The target is a nicotinamide-nucleotide amidohydrolase family protein from Micrococcales.

Target sequence: MSEPAELVARLRATGRTVACAESLTGGLLSAAIVDVPGASDVFVGGVVAYATELKRALVGVDAHLLEERGPVDPEVAEELADRIRAVCAVDGRPADLGLATTGVAGPDPQGGKPPGLAYIGVASPRGIRSVELRVQGDRPTVRLAAVERALAEAAVELDALDSGDALDATDGLDAGDSG

Starting minibinder: MKIEIEIKAEKIPSAYGGEMVRLEEIKPPNPDEQVIFSYNPKRQKDPGEVVKAFIKEVKKLKKKIEEEKQ

Predicted complex (target, then binder):
Amino acid sequence: MSEPAELVARLRATGRTVACAESLTGGLLSAAIVDVPGASDVFVGGVVAYATELKRALVGVDAHLLEERGPVDPEVAEELADRIRAVCAVDGRPADLGLATTGVAGPDPQGGKPPGLAYIGVASPRGIRSVELRVQGDRPTVRLAAVERALAEAAVELDALDSGDALDATDGLDAGDSG
Amino acid sequence: MKIEIEIKAEKIPSAYGGEMVRLEEIKPPNPDEQVIFSYNPKRQKDPGEVVKAFIKEVKKLKKKIEEEKQ
Repeated sequence: MSEPAELVARLRATGRTVACAESLTGGLLSAAIVDVPGASDVFVGGVVAYATELKRALVGVDAHLLEERGPVDPEVAEELADRIRAVCAVDGRPADLGLATTGVAGPDPQGGKPPGLAYIGVASPRGIRSVELRVQGDRPTVRLAAVERALAEAAVELDALDSGDALDATDGLDAGDSG
Repeated sequence: MKIEIEIKAEKIPSAYGGEMVRLEEIKPPNPDEQVIFSYNPKRQKDPGEVVKAFIKEVKKLKKKIEEEKQ
């Protein structure tokens, strides 16, 4: 049905959690997830790190990375996603999925980067990656496009995690059953 | 219908030393609607899955663009 409802349902079915580090989306990604009944089982929290310094101070993005690359960068998005898993750890357990958004909502450029340029960071135990967006439109259009893409990329990462679980279960079944 | 995809995998500098891999389509039909992934091989246990996900997304985009033109 809706992408947030589908994400929540999949996380619940597999016992997984998600955390979000948001910049240009300003909480819209977290809100889209929280709007779904049952989200409290899977959404553990997030940080809106809107000012560049708060990406370091609240989320723990490396200061050298931020100085060299600025806040709108694929590696910054990756680090935001990776670190938010640990920042939002509950009872010592990192979130299974970390999502990050950073970019230029516009109308003005930021740091030499054009409006509509954004990065989605995606992190899980299987690895870290980023996705670059180039969106035409006003501030609300850019911000909502980033939310939509983050949710889509979350679903893609869950496919990879599900494949890893299926492989592990097969290995365990073979070793345990045959004796 | 056949979908042919030419992919560029480009090494770009990492702030942590070494290189990231940037994946994009060569000659995307619409430069304003393209799929671009990046990952650092030192921080990605499963690069094959990233490439697989990239190809899947490119195929989805090409089918969407083709349908919109009809």

Every structure here was predicted, and every binding outcome was computed from those models rather than measured.

## Mutant 1: P13Y

The starting design served as the first template. Its P13, in strand 1, made a backbone hydrogen bond to target R69 and was swapped for tyrosine. With P13Y, the binder was predicted to grip the target worse. The mutant could not be placed reliably on the target, so there were no new contacts to interpret. Proline may have helped hold the local backbone in shape.

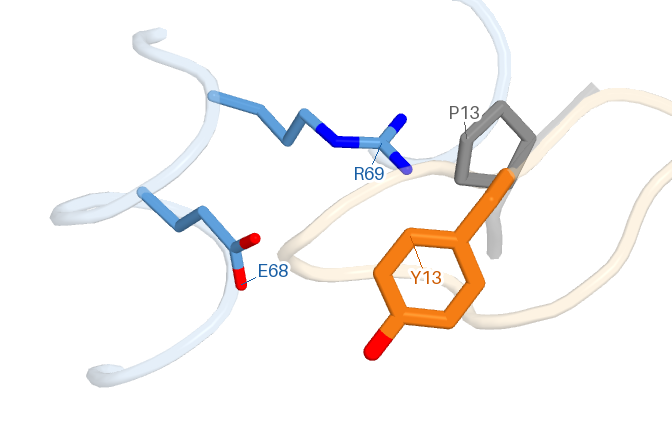
P13Y laid onto the template's pose, with the old side chain in gray, the new one in orange and target E68 and R69 in blue. Each close-up shows one of several predicted models, with close polar atoms joined by dashes; some don't hold up in repeat predictions, and the text doesn't count them.

## Mutant 2: S38T

Binder S38, in strand 3, paired backbone to backbone with target S130 and was replaced by threonine. The S38T variant kept about the same predicted affinity, and the template stayed as it was. Threonine preserved the pairing and touched target P74. Elsewhere, binder Y16 gained contact with target E75, while binder Q44 lost its hydrogen bond to target I128. There was apparently room for an extra methyl group, but little reward for it.

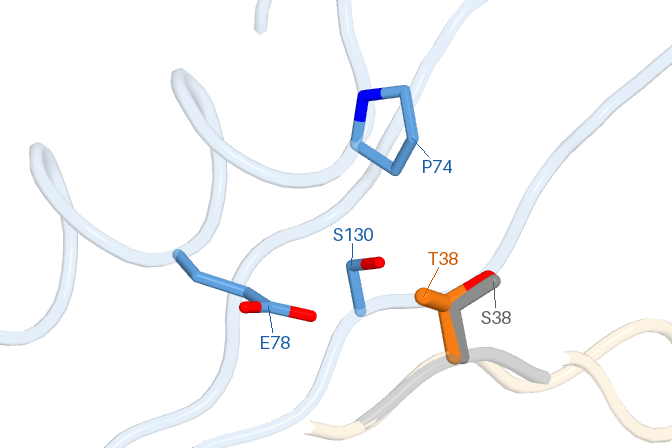
S38T with target P74, E78 and S130.

## Mutant 3: Y16R

Y16, in a binder loop, lay against target D62 and L65 and hydrogen-bonded to E79. The short version for Y16R: likely far better binding. Arginine gave up the tyrosine's packing and formed a salt bridge with target E79, while the bond from binder Q44 to target I128 dropped out. With D62, E75, E78 and E79, this face of the target is strongly acidic, and a positive charge probably suited it better than an aromatic ring. Y16R went into the template.

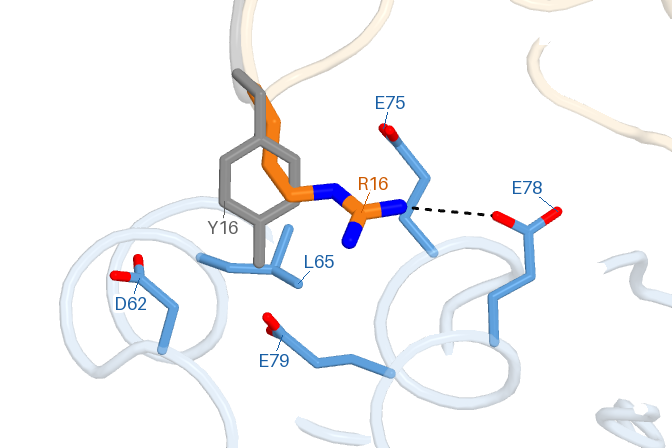
Y16R among target D62, L65, E75, E78 and E79.

## Mutant 4: D46V

The binder's loop residue D46, which formed a salt bridge with target R126, was changed to valine. In the prediction, the interaction between the target and the D46V variant suffered. Valine still rested against R126 but could offer its charged tip no polar partner, which may explain the loss. Binder Q44 regained its bond to target I128, and binder D32 lost touch with target Q136.

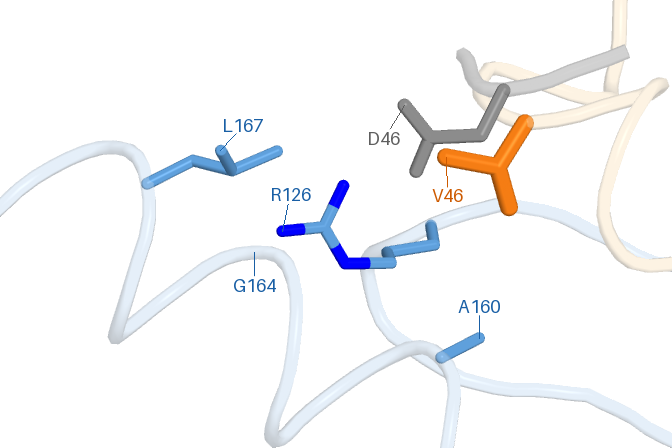
D46V near target R126, A160, G164 and L167.

## Mutant 5: A15S

A15, in a binder loop, sat against target R69 and made a backbone hydrogen bond to target E75. With A15S, the binder was expected to grip the target far worse. Serine kept both interactions and added a hydrogen bond to E75, while binder D32 slipped off target Q136. These contacts do not explain so large a drop. Perhaps stripping water from the hydroxyl cost more than the new bond repaid.

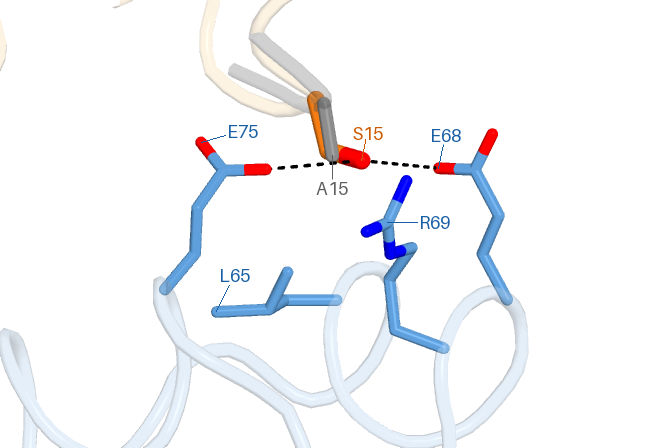
A15S beside target L65, E68, R69 and E75.

## Mutant 6: R43K

Binder loop residue R43 formed a salt bridge with target D82 and met target I128 through both packing and backbone hydrogen bonding. It was swapped for lysine. The R43K variant lost predicted affinity. The I128 contacts survived and binder R16 picked up target D62, but the bridge to D82 was gone. Lysine carries the same charge, so arginine's longer reach and broader hydrogen-bonding head probably made the difference.

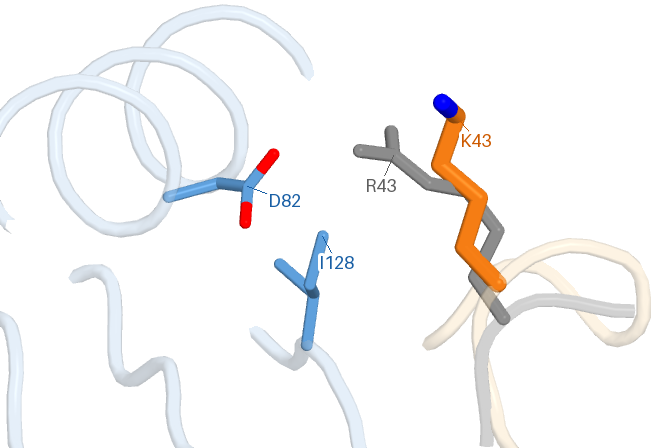
R43K with target D82 and I128.

## Mutant 7: A15V

Binder A15, with its methyl against target R69 and its backbone bonded to target E75, was now changed to valine. The short version for A15V: likely worse binding. Valine kept the backbone bond and touched target L65, E68 and R69, and neighbouring binder R16 gained contacts too, so lost interactions were not the explanation. Since serine also fell short, I suspect this loop preferred alanine's compact, nonpolar side chain.

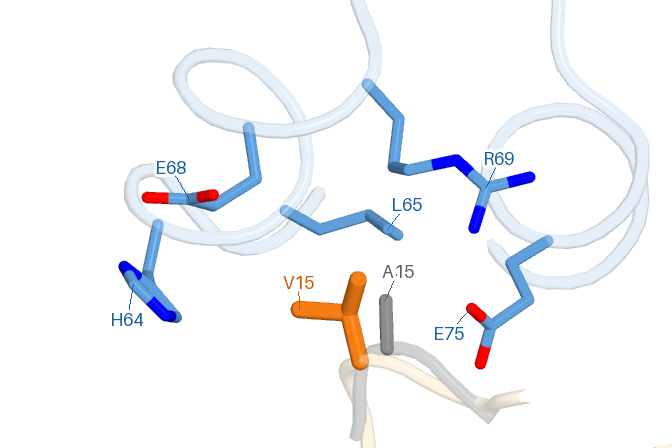
A15V among target H64, L65, E68, R69 and E75.

## Mutant 8: N40F

N40, in the binder loop after strand 3, only grazed target I128 and was replaced by phenylalanine. The modelled interaction between the target and the N40F variant suffered badly. The ring made only glancing contact with target E75, E78 and I128, which says little about why. Asparagine may have supported the loop's conformation, or a large hydrophobic group may have sat poorly beside the glutamates.

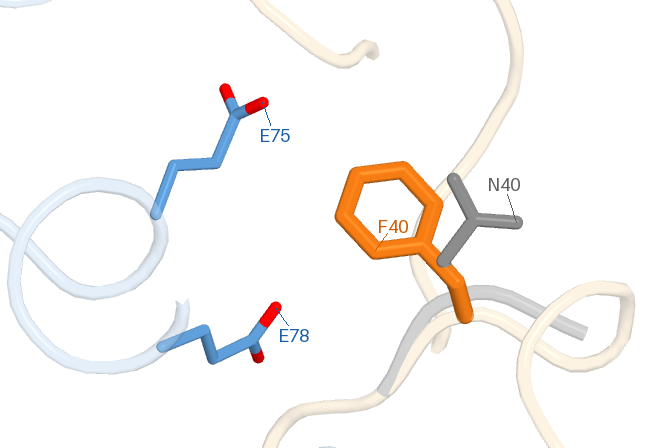
N40F near target E75 and E78.

## Mutant 9: S38Y

Binder S38, the strand 3 partner of target S130, was swapped for tyrosine. With S38Y, the binder was predicted to grip the target far worse. No trustworthy arrangement of the complex emerged. Given that threonine had been tolerated, a reasonable guess is that the ring was too bulky for the space beside the paired strands.

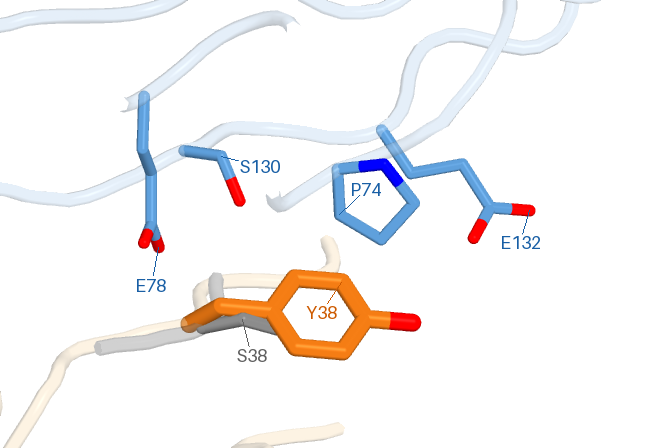
S38Y laid onto the template's pose, with target P74, E78, S130 and E132.

## Mutant 10: R16Q

The template's loop residue R16, salt-bridged to target E79, was changed to glutamine. The R16Q variant lost affinity in the prediction. Glutamine leaned on target L65, and the bridge disappeared. Tyrosine and glutamine can both donate hydrogen bonds, yet both ranked below arginine, which points to positive charge as the useful property here.

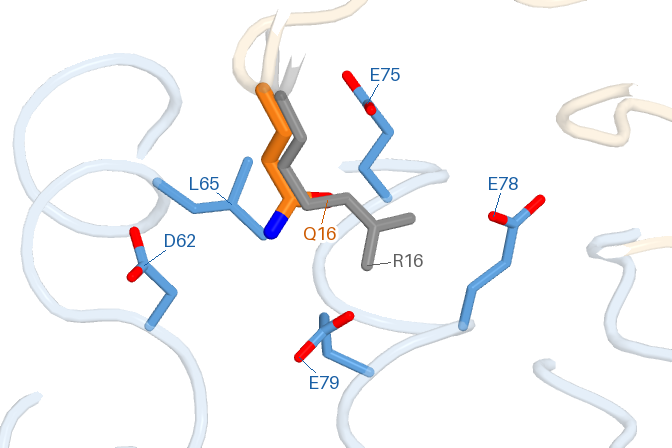
R16Q among target D62, L65, E75, E78 and E79.

## Mutant 11: S38D

Aspartate was next tried in place of binder S38, whose backbone bonded to that of target S130. The short version for S38D: likely far worse binding. The pairing held, and binder R22 even lost its close approach to the like-charged target R134, so the contacts alone gave no reason. Aspartate is much smaller than tyrosine, and I would sooner blame its negative charge, brought near target E78. Together, the swaps here suggested a need for something small and neutral.

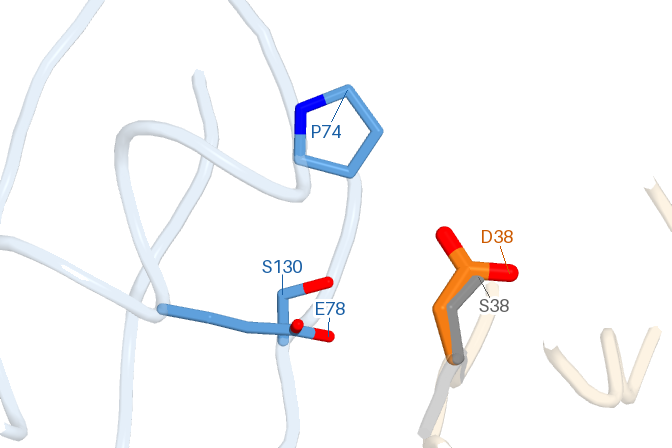
S38D with target P74, E78 and S130.

## Mutant 12: Q34E

Q34, in the binder loop before strand 3, brushed target E132, L133 and R134 and was replaced by glutamate. The computed interaction between the target and the Q34E variant suffered. Glutamate stayed loosely beside E132 and R134 without forming a salt bridge. Such faint contacts settle little, though repulsion from target E132 may have outweighed any attraction to R134.

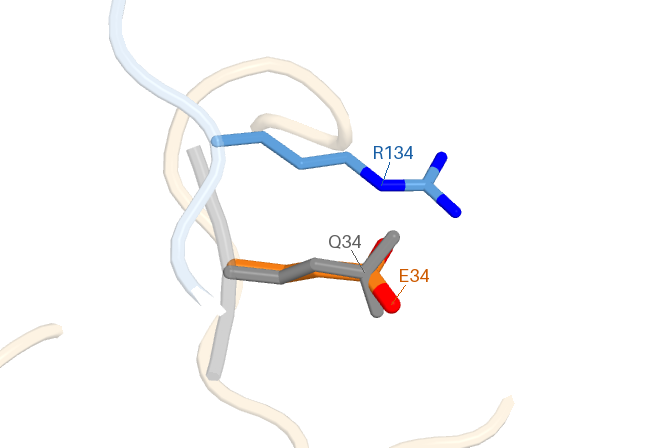
Q34E beside target R134.

## Mutant 13: E49S

Binder E49, in helix 1, made only marginal contact with target S163 and was shortened to serine. With E49S, the binder was expected to grip the target about the same, and the swap was not kept. Serine just reached target A160, and binder K45 gained a hydrogen bond to the backbone of target P125. The position seemed too peripheral for this change to matter.

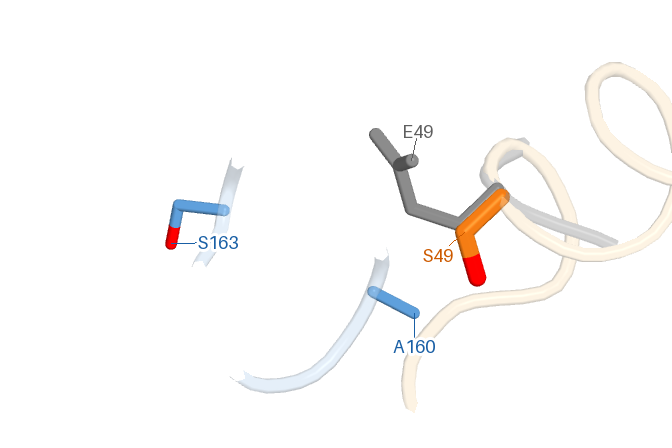
E49S near target A160 and S163.

## Mutant 14: D46Q

Binder D46, the loop residue salt-bridged to target R126, was this time swapped for glutamine. The D46Q variant kept roughly the same predicted affinity, and the template retained aspartate. Glutamine hydrogen-bonded to R126 and lay against both it and target A160, while binder K45 bonded to the backbone of target P125. Set beside the valine result, this suggested that a polar partner for R126 was enough, charged or not.

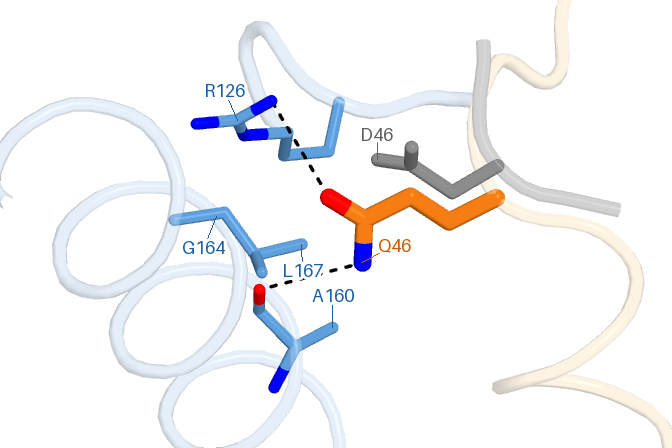
D46Q near target R126, A160, G164 and L167.

## Mutant 15: M20R

M20, in the binder's strand 2, rested on target E75 and was changed to arginine. The short version for M20R: likely better binding. Arginine kept that contact and added a salt bridge to target E78. Its long stem probably stood in for methionine while its tip engaged the acidic helix.

Elsewhere, binder R16, S38 and Q44 gained interactions with target L65, S130 and G127, respectively. Binder R43 lost its packing against target I128, and binder D46 its bridge to target R126. M20R joined Y16R in the template.

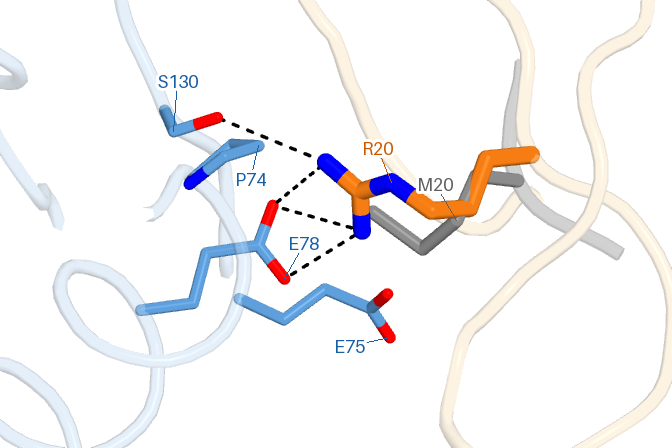
M20R with target P74, E75, E78 and S130.

## Mutant 16: F37W

Binder F37, in strand 3, lay across target R129, V131 and E153 and was enlarged to tryptophan. The predicted interaction between the target and the F37W variant benefited. The indole kept those neighbours and extended to target V156, presumably filling more of the space between the target's strand and helix. The gain came despite binder D32 and V35 losing their packing against target Q136 and V131, and binder S38 losing its recently added bond to target S130. F37W was carried forward.

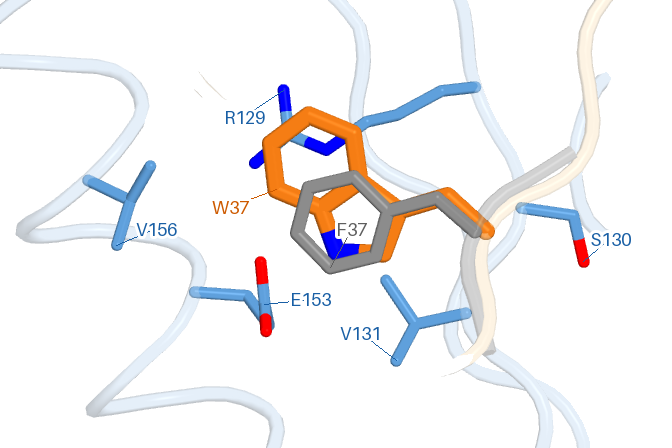
F37W against target R129, S130, V131, E153 and V156.

## Mutant 17: D32S

Binder loop residue D32, by now scarcely in contact with target Q136, was replaced by serine. With D32S, the binder was modelled as gripping the target about the same, and the template did not change. Serine found no consistent partner on the target, so the aspartate's light touch had probably contributed little.

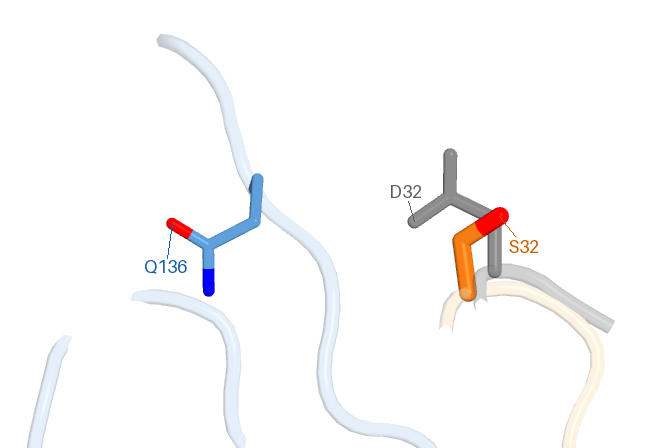
D32S near target Q136.

## Mutant 18: I36Y

Binder I36, in strand 3, paired with the backbone of target E132 and also packed against that residue. It was swapped for tyrosine. The I36Y variant lost a great deal of predicted affinity. Both local interactions remained, so they do not account for the drop. Farther off, binder R16 left target L65, and binder K45 lost its salt bridge to target D168 along with its unfavourable approach to target R126. The larger ring may have shifted how the whole binder sat.

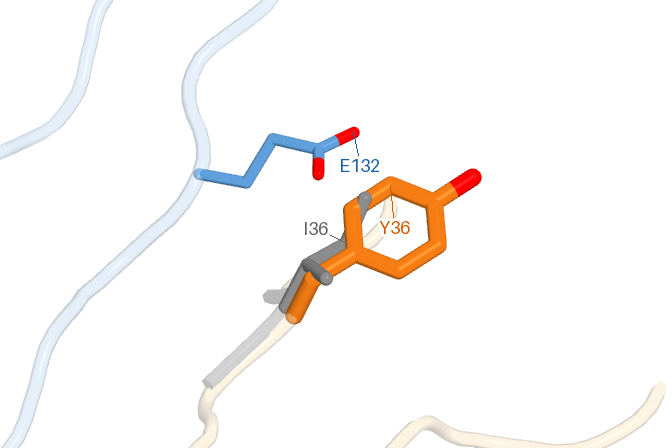
I36Y beside target E132.

## What the predictions favour

The best design carried Y16R, M20R and F37W. It had a confidently modelled interface and was predicted to bind far better than the start.

Final sequence: MKIEIEIKAEKIPSARGGERVRLEEIKPPNPDEQVIWSYNPKRQKDPGEVVKAFIKEVKKLKKKIEEEKQ

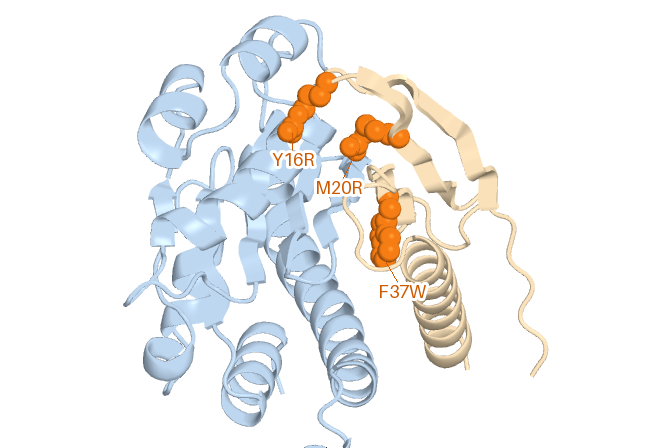
The final complex, with the target in pale blue, the binder in pale orange and the side chains changed by Y16R, M20R and F37W as orange spheres.

The predictions favour a binder that pairs with the target's exposed strand and brings positive charge to the acidic helix beside it. Binder positions 36 and 38 supply the backbone pairing, to target E132 and S130. Along that binder strand, the models prefer isoleucine to tyrosine at 36, tryptophan at 37 to span target V131 and V156, and a small neutral residue, serine or threonine, at 38. Arginines at binder positions 16, 20 and 43 supply the charge, meeting target E78, E79 and D82, and even lysine falls short at 43.

Around this core, the models favour keeping the binder's P13, A15 and N40, with a polar residue such as aspartate or glutamine at 46. Peripheral positions 32 and 49 tolerate serine. The predictions argue against new negative charge at 34 or 38, valine at 46, serine or valine at 15, and bulky aromatic rings at 13, 36, 38 or 40.